Mutating a nanobody against a MerR family regulator

The target was a MerR family transcriptional regulator from unclassified Chloroflexota, possibly a single domain of it: MSHQGADHAEQPFRGDRRLAKGVTRRAPTDTSLSLDKPIYTISVASEILQTHPRTLMMYEHLALVVPKRTSTNRRRFSQRDIRKLQAIQTLTRQHGVNLNGARYVLRLLRMLADNGVQPPAELRELDVKELDV

The starting nanobody, numbered sequentially and not by an antibody scheme, was: QVQLQESGGGLVQAGGSLRLSCKASGIIFSEYIMTWYRQAPGKERELVALITTSGITQTVDSVKGRFTISRDNVQNTVYLEMNNLKPEDTAVYYCNAESSSSPRGYWGQGTQVTVSS

Modelled complex:
Amino acid sequence: MSHQGADHAEQPFRGDRRLAKGVTRRAPTDTSLSLDKPIYTISVASEILQTHPRTLMMYEHLALVVPKRTSTNRRRFSQRDIRKLQAIQTLTRQHGVNLNGARYVLRLLRMLADNGVQPPAELRELDVKELDV
Amino acid sequence: QVQLQESGGGLVQAGGSLRLSCKASGIIFSEYIMTWYRQAPGKERELVALITTSGITQTVDSVKGRFTISRDNVQNTVYLEMNNLKPEDTAVYYCNAESSSSPRGYWGQGTQVTVSS
Repeated sequence: MSHQGADHAEQPFRGDRRLAKGVTRRAPTDTSLSLDKPIYTISVASEILQTHPRTLMMYEHLALVVPKRTSTNRRRFSQRDIRKLQAIQTLTRQHGVNLNGARYVLRLLRMLADNGVQPPAELRELDVKELDV
Repeated sequence: QVQLQESGGGLVQAGGSLRLSCKASGIIFSEYIMTWYRQAPGKERELVALITTSGITQTVDSVKGRFTISRDNVQNTVYLEMNNLKPEDTAVYYCNAESSSSPRGYWGQGTQVTVSS
């Protein structure tokens, strides 16, 4: 008997109105989700990042990301790794920053966040708080 | 409004099988990477299996060979077929949807799976 009435709040909204502008995103505030757990293979990480595995290997060579390795020397990327690389892609693809520049911009953005200073408006959608920069 | 609704959980004896479903609405489902996570009491939420938009799958070693993830882009549903269940598989199972435009993703409310010895 696994009746789960207490875990299922009422569903007050069916959600078939796609014209509404108010699509609500759940921010990942659940501290039980480990950002550092090495889970993604290079092929999955490549698909998440919409890039080629050779590009991820180049990023590792340049020390932009340092994924963990299994006992058989296979790469495993964490969510923190993926989020850092997504931030780098935003800087390179949308803001025209080269790879070395992206490294410095992320470090500066992290320093601003650590001191409670709001970043420039163009960069506010980059969430650097949890990044290993 | 984006909704992810998990179903198919329940109580099952060790060695048994369950099929979890997660139906999505309010997104262009075919553009999302779908992931099953689970969380046992007192433990961190962990990835169980994922399936990409191109159909590449990945499962964690602890369930490899026992759990299979699949998706149906016509029904906007992702499945987790769980075979040879063990008591350590007992957890709340959560569906997650991520895309390049929604990198923080969307989460369902979860479905309880309880495996009795």

All structures and binding outcomes here came from prediction, and none was measured.

Round 1 made Ser102Thr in the binder's CDR3, where the serine had no steady contact with the target. The variant was predicted to rank alongside the starting design, which remained the running best. The pose shifted, but threonine found no lasting partner either, so its extra methyl group probably had nothing to act on.

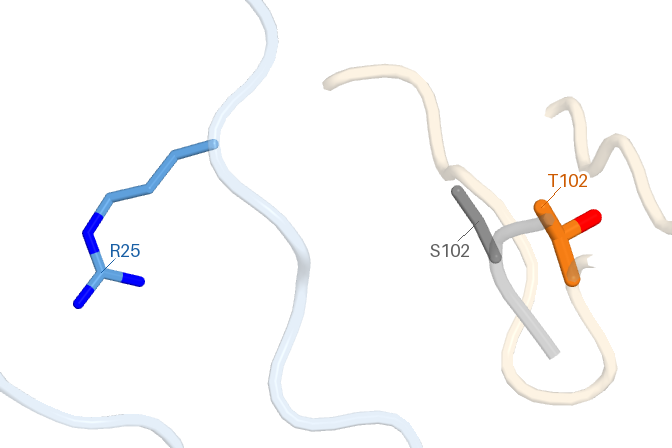
Ser102Thr near target Arg25, with the old side chain in gray, the new one in orange and target residues in blue. Each close-up shows one of several predicted models, with close polar atoms joined by dashes; the text follows the consensus of the predictions, so the two can differ.

Round 2 made Ser100Pro/Pro103Leu in CDR3. Ser100 had only grazed target Gln50, and Pro103 target Gln86. With this pair, predicted affinity rose, and the variant became the running best. In a shifted pose, Pro100 packed on target Ile48 and made a backbone hydrogen bond to target Gln86, while Leu103 lay against target Arg83. Added nonpolar contact with these helical residues may have helped, though neither mutation could be credited alone.

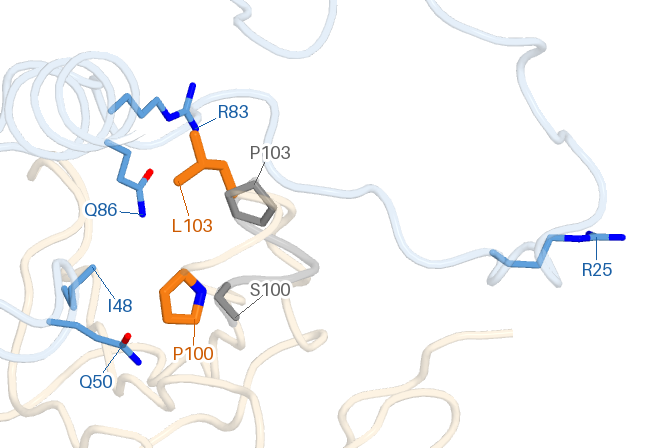
Ser100Pro/Pro103Leu with target Arg25, Ile48, Gln50, Arg83 and Gln86.

Round 3 made Ile33Val/Pro100Glu. Binder Ile33, in CDR1, and Pro100 had both rested on target Ile48, and Pro100 also had its backbone bond to target Gln86. The variant was predicted to bind far less avidly than the running best and was dropped. It could not be placed on the target with confidence. Shortening one of Ile48's partners and charging the other could have spoiled a hydrophobic patch, but the two effects were not separated.

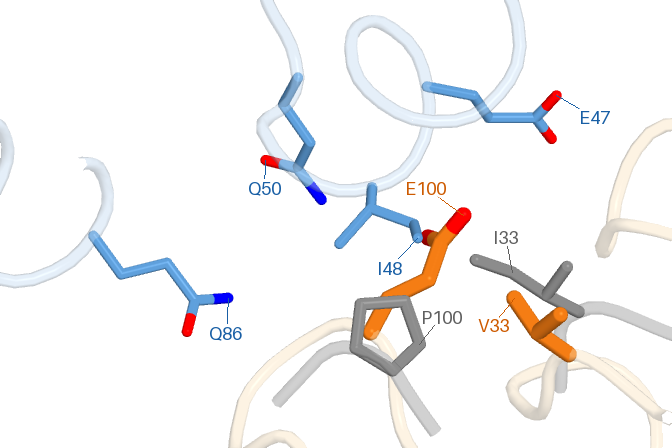
Ile33Val/Pro100Glu with target Glu47, Ile48, Gln50 and Gln86.

Round 4 made Gln58Trp in CDR2. The glutamine had hydrogen-bonded to the backbone of target Ile39 and Thr41 and to the Thr41 side chain, on which it also packed. The variant's modelled grip was far looser than before, and Gln58 stayed. No reliable pose emerged. A bulky indole presumably could not reproduce the bonds that a slim amide, both donor and acceptor, made along this target loop.

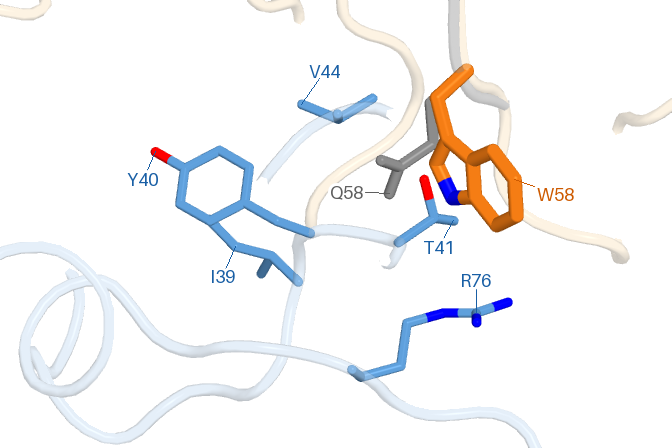
Gln58Trp laid onto the earlier design's pose, with target Ile39, Tyr40, Thr41, Val44 and Arg76.

Round 5 made Ile56Arg in CDR2, where isoleucine had just brushed target Ser43, Val44 and Glu47. Given this mutation, the binder was expected to bind far better, and it became the running best. Arg56 packed on Ser43 and Val44 and formed a salt bridge with Glu47. As the pose moved, binder Leu103 gained target Ile82 and binder Leu47 lost target Ile39. Arginine seemed to suit this helix in two ways, with a long stem to lie along it and a positive tip to meet its acid.

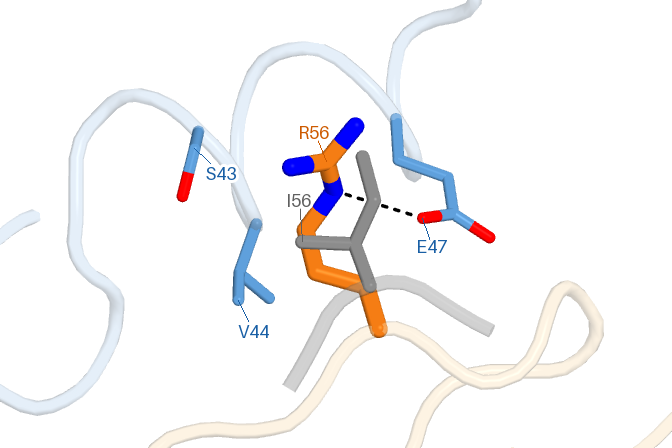
Ile56Arg with target Ser43, Val44 and Glu47.

Round 6 made Arg56Ile/Ser101Arg. Arg56 had held the packing and salt bridge just described, while Ser101 in CDR3 had barely reached target Gln86. The pair was predicted to rank far below the running best and was not kept. The pose shifted, Ile56 again only skimmed the helix, and Arg101 had no stable contact. Undoing the previous round's gain could explain the fall, leaving the effect of Arg101 uncertain.

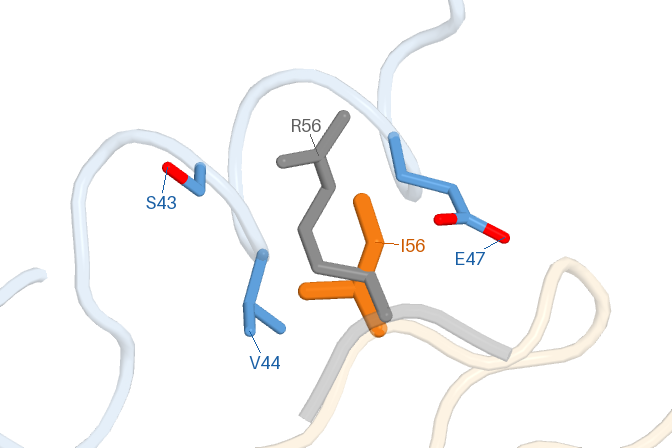
Arg56Ile with target Ser43, Val44 and Glu47.

Round 7 made Pro100Arg. In the running best, the proline's main contact had been its backbone bond to target Gln86. With arginine there, computed affinity fell steeply, so Pro100 was retained. Arg100 kept that bond and packed on target Ile48 and Gln50, but the pose changed and framework Trp107 came off target Leu33. Accommodating a long, charged side chain may have cost more elsewhere than it gained locally.

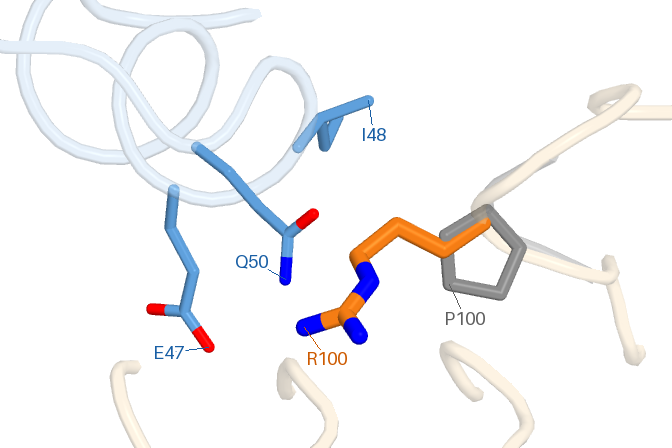
Pro100Arg with target Glu47, Ile48 and Gln50, the old binder laid onto the new pose.

Round 8 made Pro100Thr, replacing the same proline with its backbone bond to target Gln86. This variant was predicted to bind much less avidly than the running best and was set aside. The pose shifted, yet Thr100 preserved the bond, so the contacts did not explain the loss. Proline's stiffness may have mattered to CDR3 in this particular sequence.

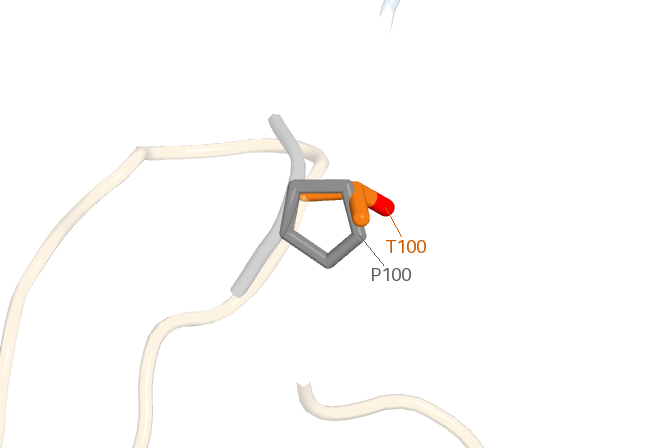
Pro100Thr, the old binder laid onto the new pose, with no target residue close enough to be drawn.

Round 9 made Leu50Tyr/Leu103Ser. Leu50 in CDR2 had packed on target Tyr40 and Val44, and Leu103 on target Gln79 and Ile82. The predicted grip was far looser than before, and both leucines stayed. The variant had no trustworthy pose. Tyrosine may have crowded one site, serine may have left the other unfilled, or both.

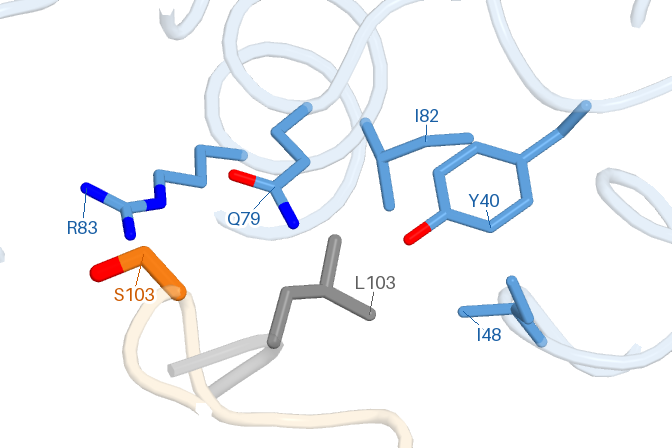
Leu103Ser laid onto the earlier design's pose, with target Tyr40, Ile48, Gln79, Ile82 and Arg83.

Round 10 made Glu98Met/Pro100Thr in CDR3. Glu98 had hydrogen-bonded to target Tyr40 and Gln79, and Pro100, through its backbone, to target Gln86. Given both mutations, the binder was expected to bind better, and it became the running best. Met98 lightly touched target Tyr40, Ile48 and Gln79, and Thr100 grazed Ile48 and Gln86. In the new pose, binder Leu47 regained target Ile39 and Leu103 packed on target Gln86. Since Pro100Thr alone had fared badly, Met98 evidently made the difference, at least alongside threonine. Burying a charged glutamate near Ile48 may have cost more than its hydrogen bonds repaid.

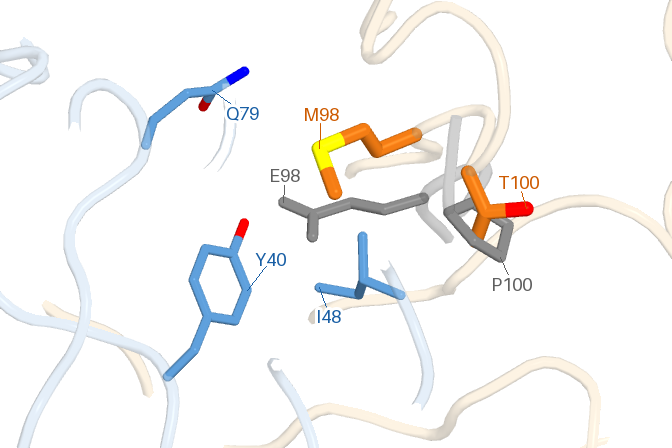
Glu98Met/Pro100Thr with target Tyr40, Ile48 and Gln79.

Round 11 made Ile33Leu in CDR1, where the isoleucine had packed on target Ile48. The variant was predicted to rank above the running best and took its place. Binder Leu33 packed on the same residue, and a shift in pose brought binder Arg104 close to the like charge of target Arg26. These contacts offered no clear reason for the gain, though leucine's different branching may have fitted Ile48 more comfortably.

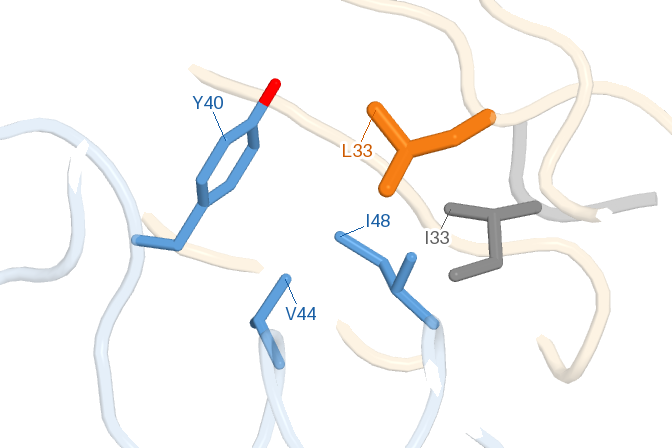
Ile33Leu with target Tyr40, Val44 and Ile48.

Round 12 made Thr53Phe in CDR2, where threonine had been in only marginal contact with target Glu47. With phenylalanine, predicted affinity fell, and the mutation was dropped. Phe53 packed on target Glu47 and Ile48 and bonded to Glu47 through its backbone. The pose moved, however, and although binder Met98 and Thr100 gained contacts, Gln58 lost a hydrogen bond to target Thr41 and Ser101 its backbone bond to target Gln86. Binder Arg104 also traded target Arg26 for Arg83 as a neighbor. The ring probably won its contacts at the expense of the wider fit.

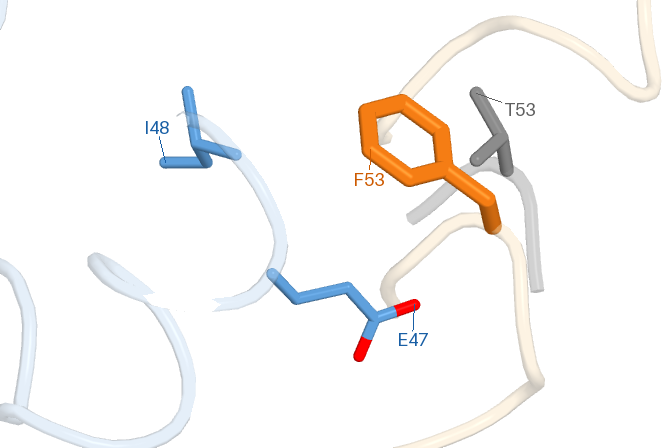
Thr53Phe with target Glu47 and Ile48.

Round 13 made Tyr106Lys in CDR3, where the tyrosine had lain against target Ala27. The variant was predicted to bind about as well as the running best, which stayed unchanged. Lys106 had no persistent contact. In the shifted pose, framework Arg45 lost its hydrogen bond to target Ser32, and binder Arg104 moved away from target Arg26. Either the tyrosine contributed little or relief of that repulsion offset the losses.

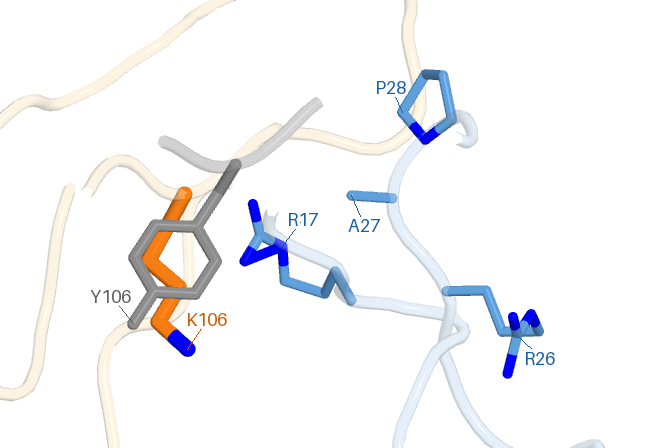
Tyr106Lys with target Arg17, Arg26, Ala27 and Pro28.

Round 14 made Thr100Ser, at a threonine that by then packed on target Ile48. The modelled grip was looser than before, so Thr100 stayed. Ser100 made a backbone bond to target Gln86 instead, and the pose shifted to press binder Arg104 against the like-charged target Arg83. Binder Arg45 lost its bond to target Ser32, Ser54 its backbone bond to target Glu47, and Arg56 its packing on target Val44. Threonine's methyl group may have helped seat this version of the loop on Ile48.

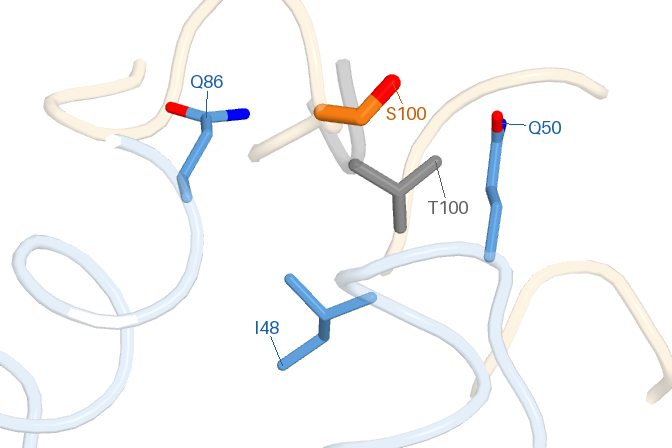
Thr100Ser with target Ile48, Gln50 and Gln86.

Round 15 made Arg56Ile/Met98Glu. Arg56 had packed on target Ser43 and Val44 and paired with Glu47, while Met98 had settled on target Ile48. Given this pair, the binder was expected to bind far worse, and neither mutation was kept. Ile56 hardly touched the helix, and Glu98 recovered its hydrogen bonds to target Tyr40 and Gln79. With the change in pose, binder Arg45, Ser101 and Leu103 lost their bonds to target Ser32, Gln86 and Gln79, respectively. The result agreed with rounds 5 and 10, although the cost could not be divided between the two reversions.

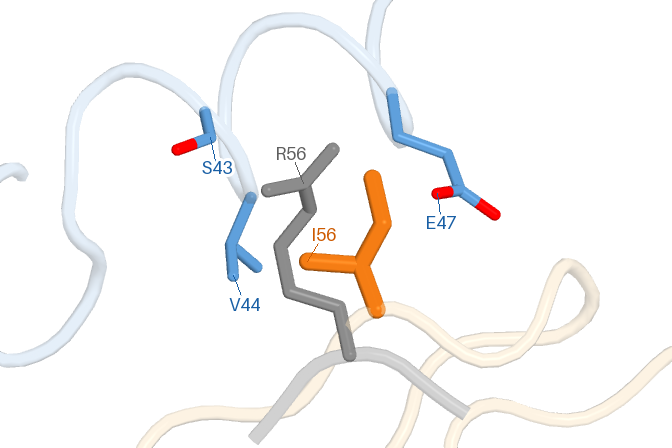
Arg56Ile with target Ser43, Val44 and Glu47.

Round 16 made Arg56Ile/Gln58Asn. Arg56 had held the target helix at Ser43, Val44 and Glu47, and Gln58 had hydrogen-bonded to target Ile39 and Thr41. The variant was predicted to rank far below the running best and was discarded. Both new residues made only glancing contact. In the altered pose, binder Thr53 picked up hydrogen bonds to target Glu47, while Arg45 lost its bond to target Ser32. Asparagine, one carbon shorter than glutamine, probably fell short of the loop, but losing Arg56 might have sufficed to explain the drop.

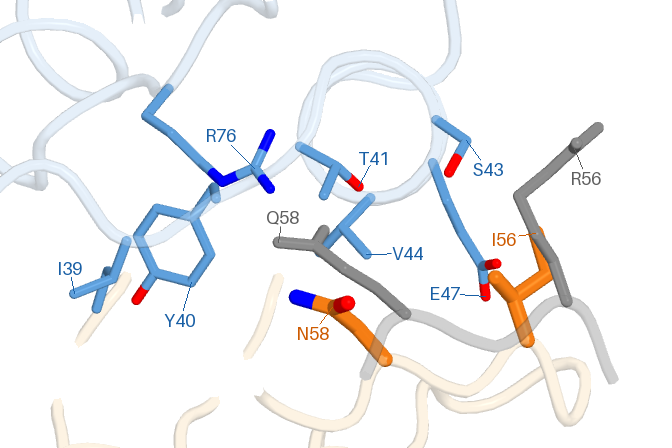
Arg56Ile/Gln58Asn with target Ile39, Tyr40, Thr41, Ser43, Val44, Glu47 and Arg76.

Round 17 made Leu50Thr in CDR2, where leucine had packed on target Tyr40 and Val44. With threonine, computed affinity fell sharply, and Leu50 was retained. Thr50 only grazed Val44. The pose shifted, taking binder Arg56 off Val44 and breaking the bonds from Arg45 to target Ser32 and from Leu103 to target Gln79. A smaller, more polar side chain likely left this hydrophobic spot underfilled.

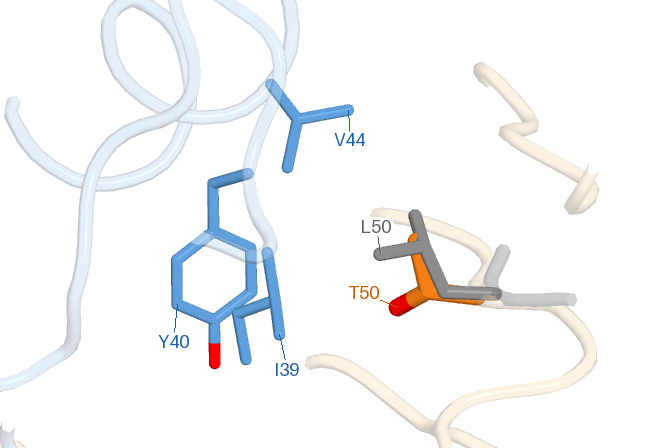
Leu50Thr with target Ile39, Tyr40 and Val44.

The overall best was the design from round 11, carrying Ile33Leu/Ile56Arg/Glu98Met/Ser100Thr/Pro103Leu. It was predicted to bind far better than the starting nanobody, with a confidently modelled interface.

Its sequence was: QVQLQESGGGLVQAGGSLRLSCKASGIIFSEYLMTWYRQAPGKERELVALITTSGRTQTVDSVKGRFTISRDNVQNTVYLEMNNLKPEDTAVYYCNAMSTSSLRGYWGQGTQVTVSS

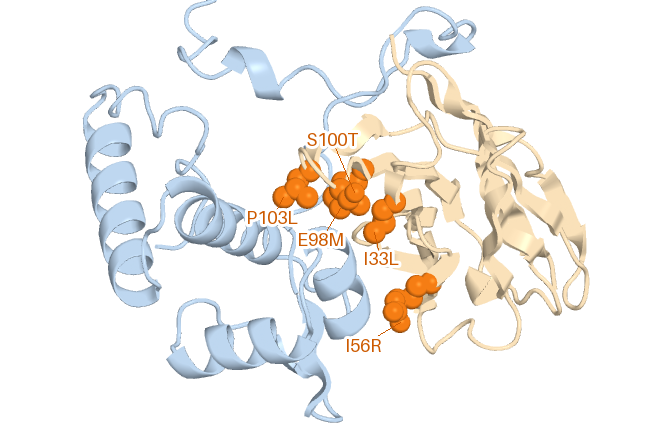
The whole final complex, with the target in pale blue, the binder in pale orange and the side chains that differ from the start as orange spheres.

The predictions favored a binder built around the target helix running from Ser43 to Ile48. On its polar side, they favored a long, positive arginine at binder position 56 to pair with target Glu47, which binder Thr52 and Ser54 also hydrogen-bonded. On its nonpolar side, they favored leucine at 50 against target Tyr40 and Val44, and binder Leu33, Met98 and Thr100 around target Ile48. Threonine at 100 was favored only in the company of Met98. Glutamine at 58 supplied the reach and hydrogen bonds for target Ile39 and Thr41, and leucine at 103 covered target Ile82, Arg83 and Gln86, though its contribution was never isolated. Binder Tyr37, Arg45 and Trp107 met the target loop from Pro28 to Leu33, while positions 102 and 106 tolerated the substitutions tried.

The predictions disfavored bulky aromatics at 53 and 58, a small polar residue at 50, arginine or serine at 100, and every variant that gave up Arg56. New contacts at a mutated position were a poor guide when the rest of the interface loosened to make room for them.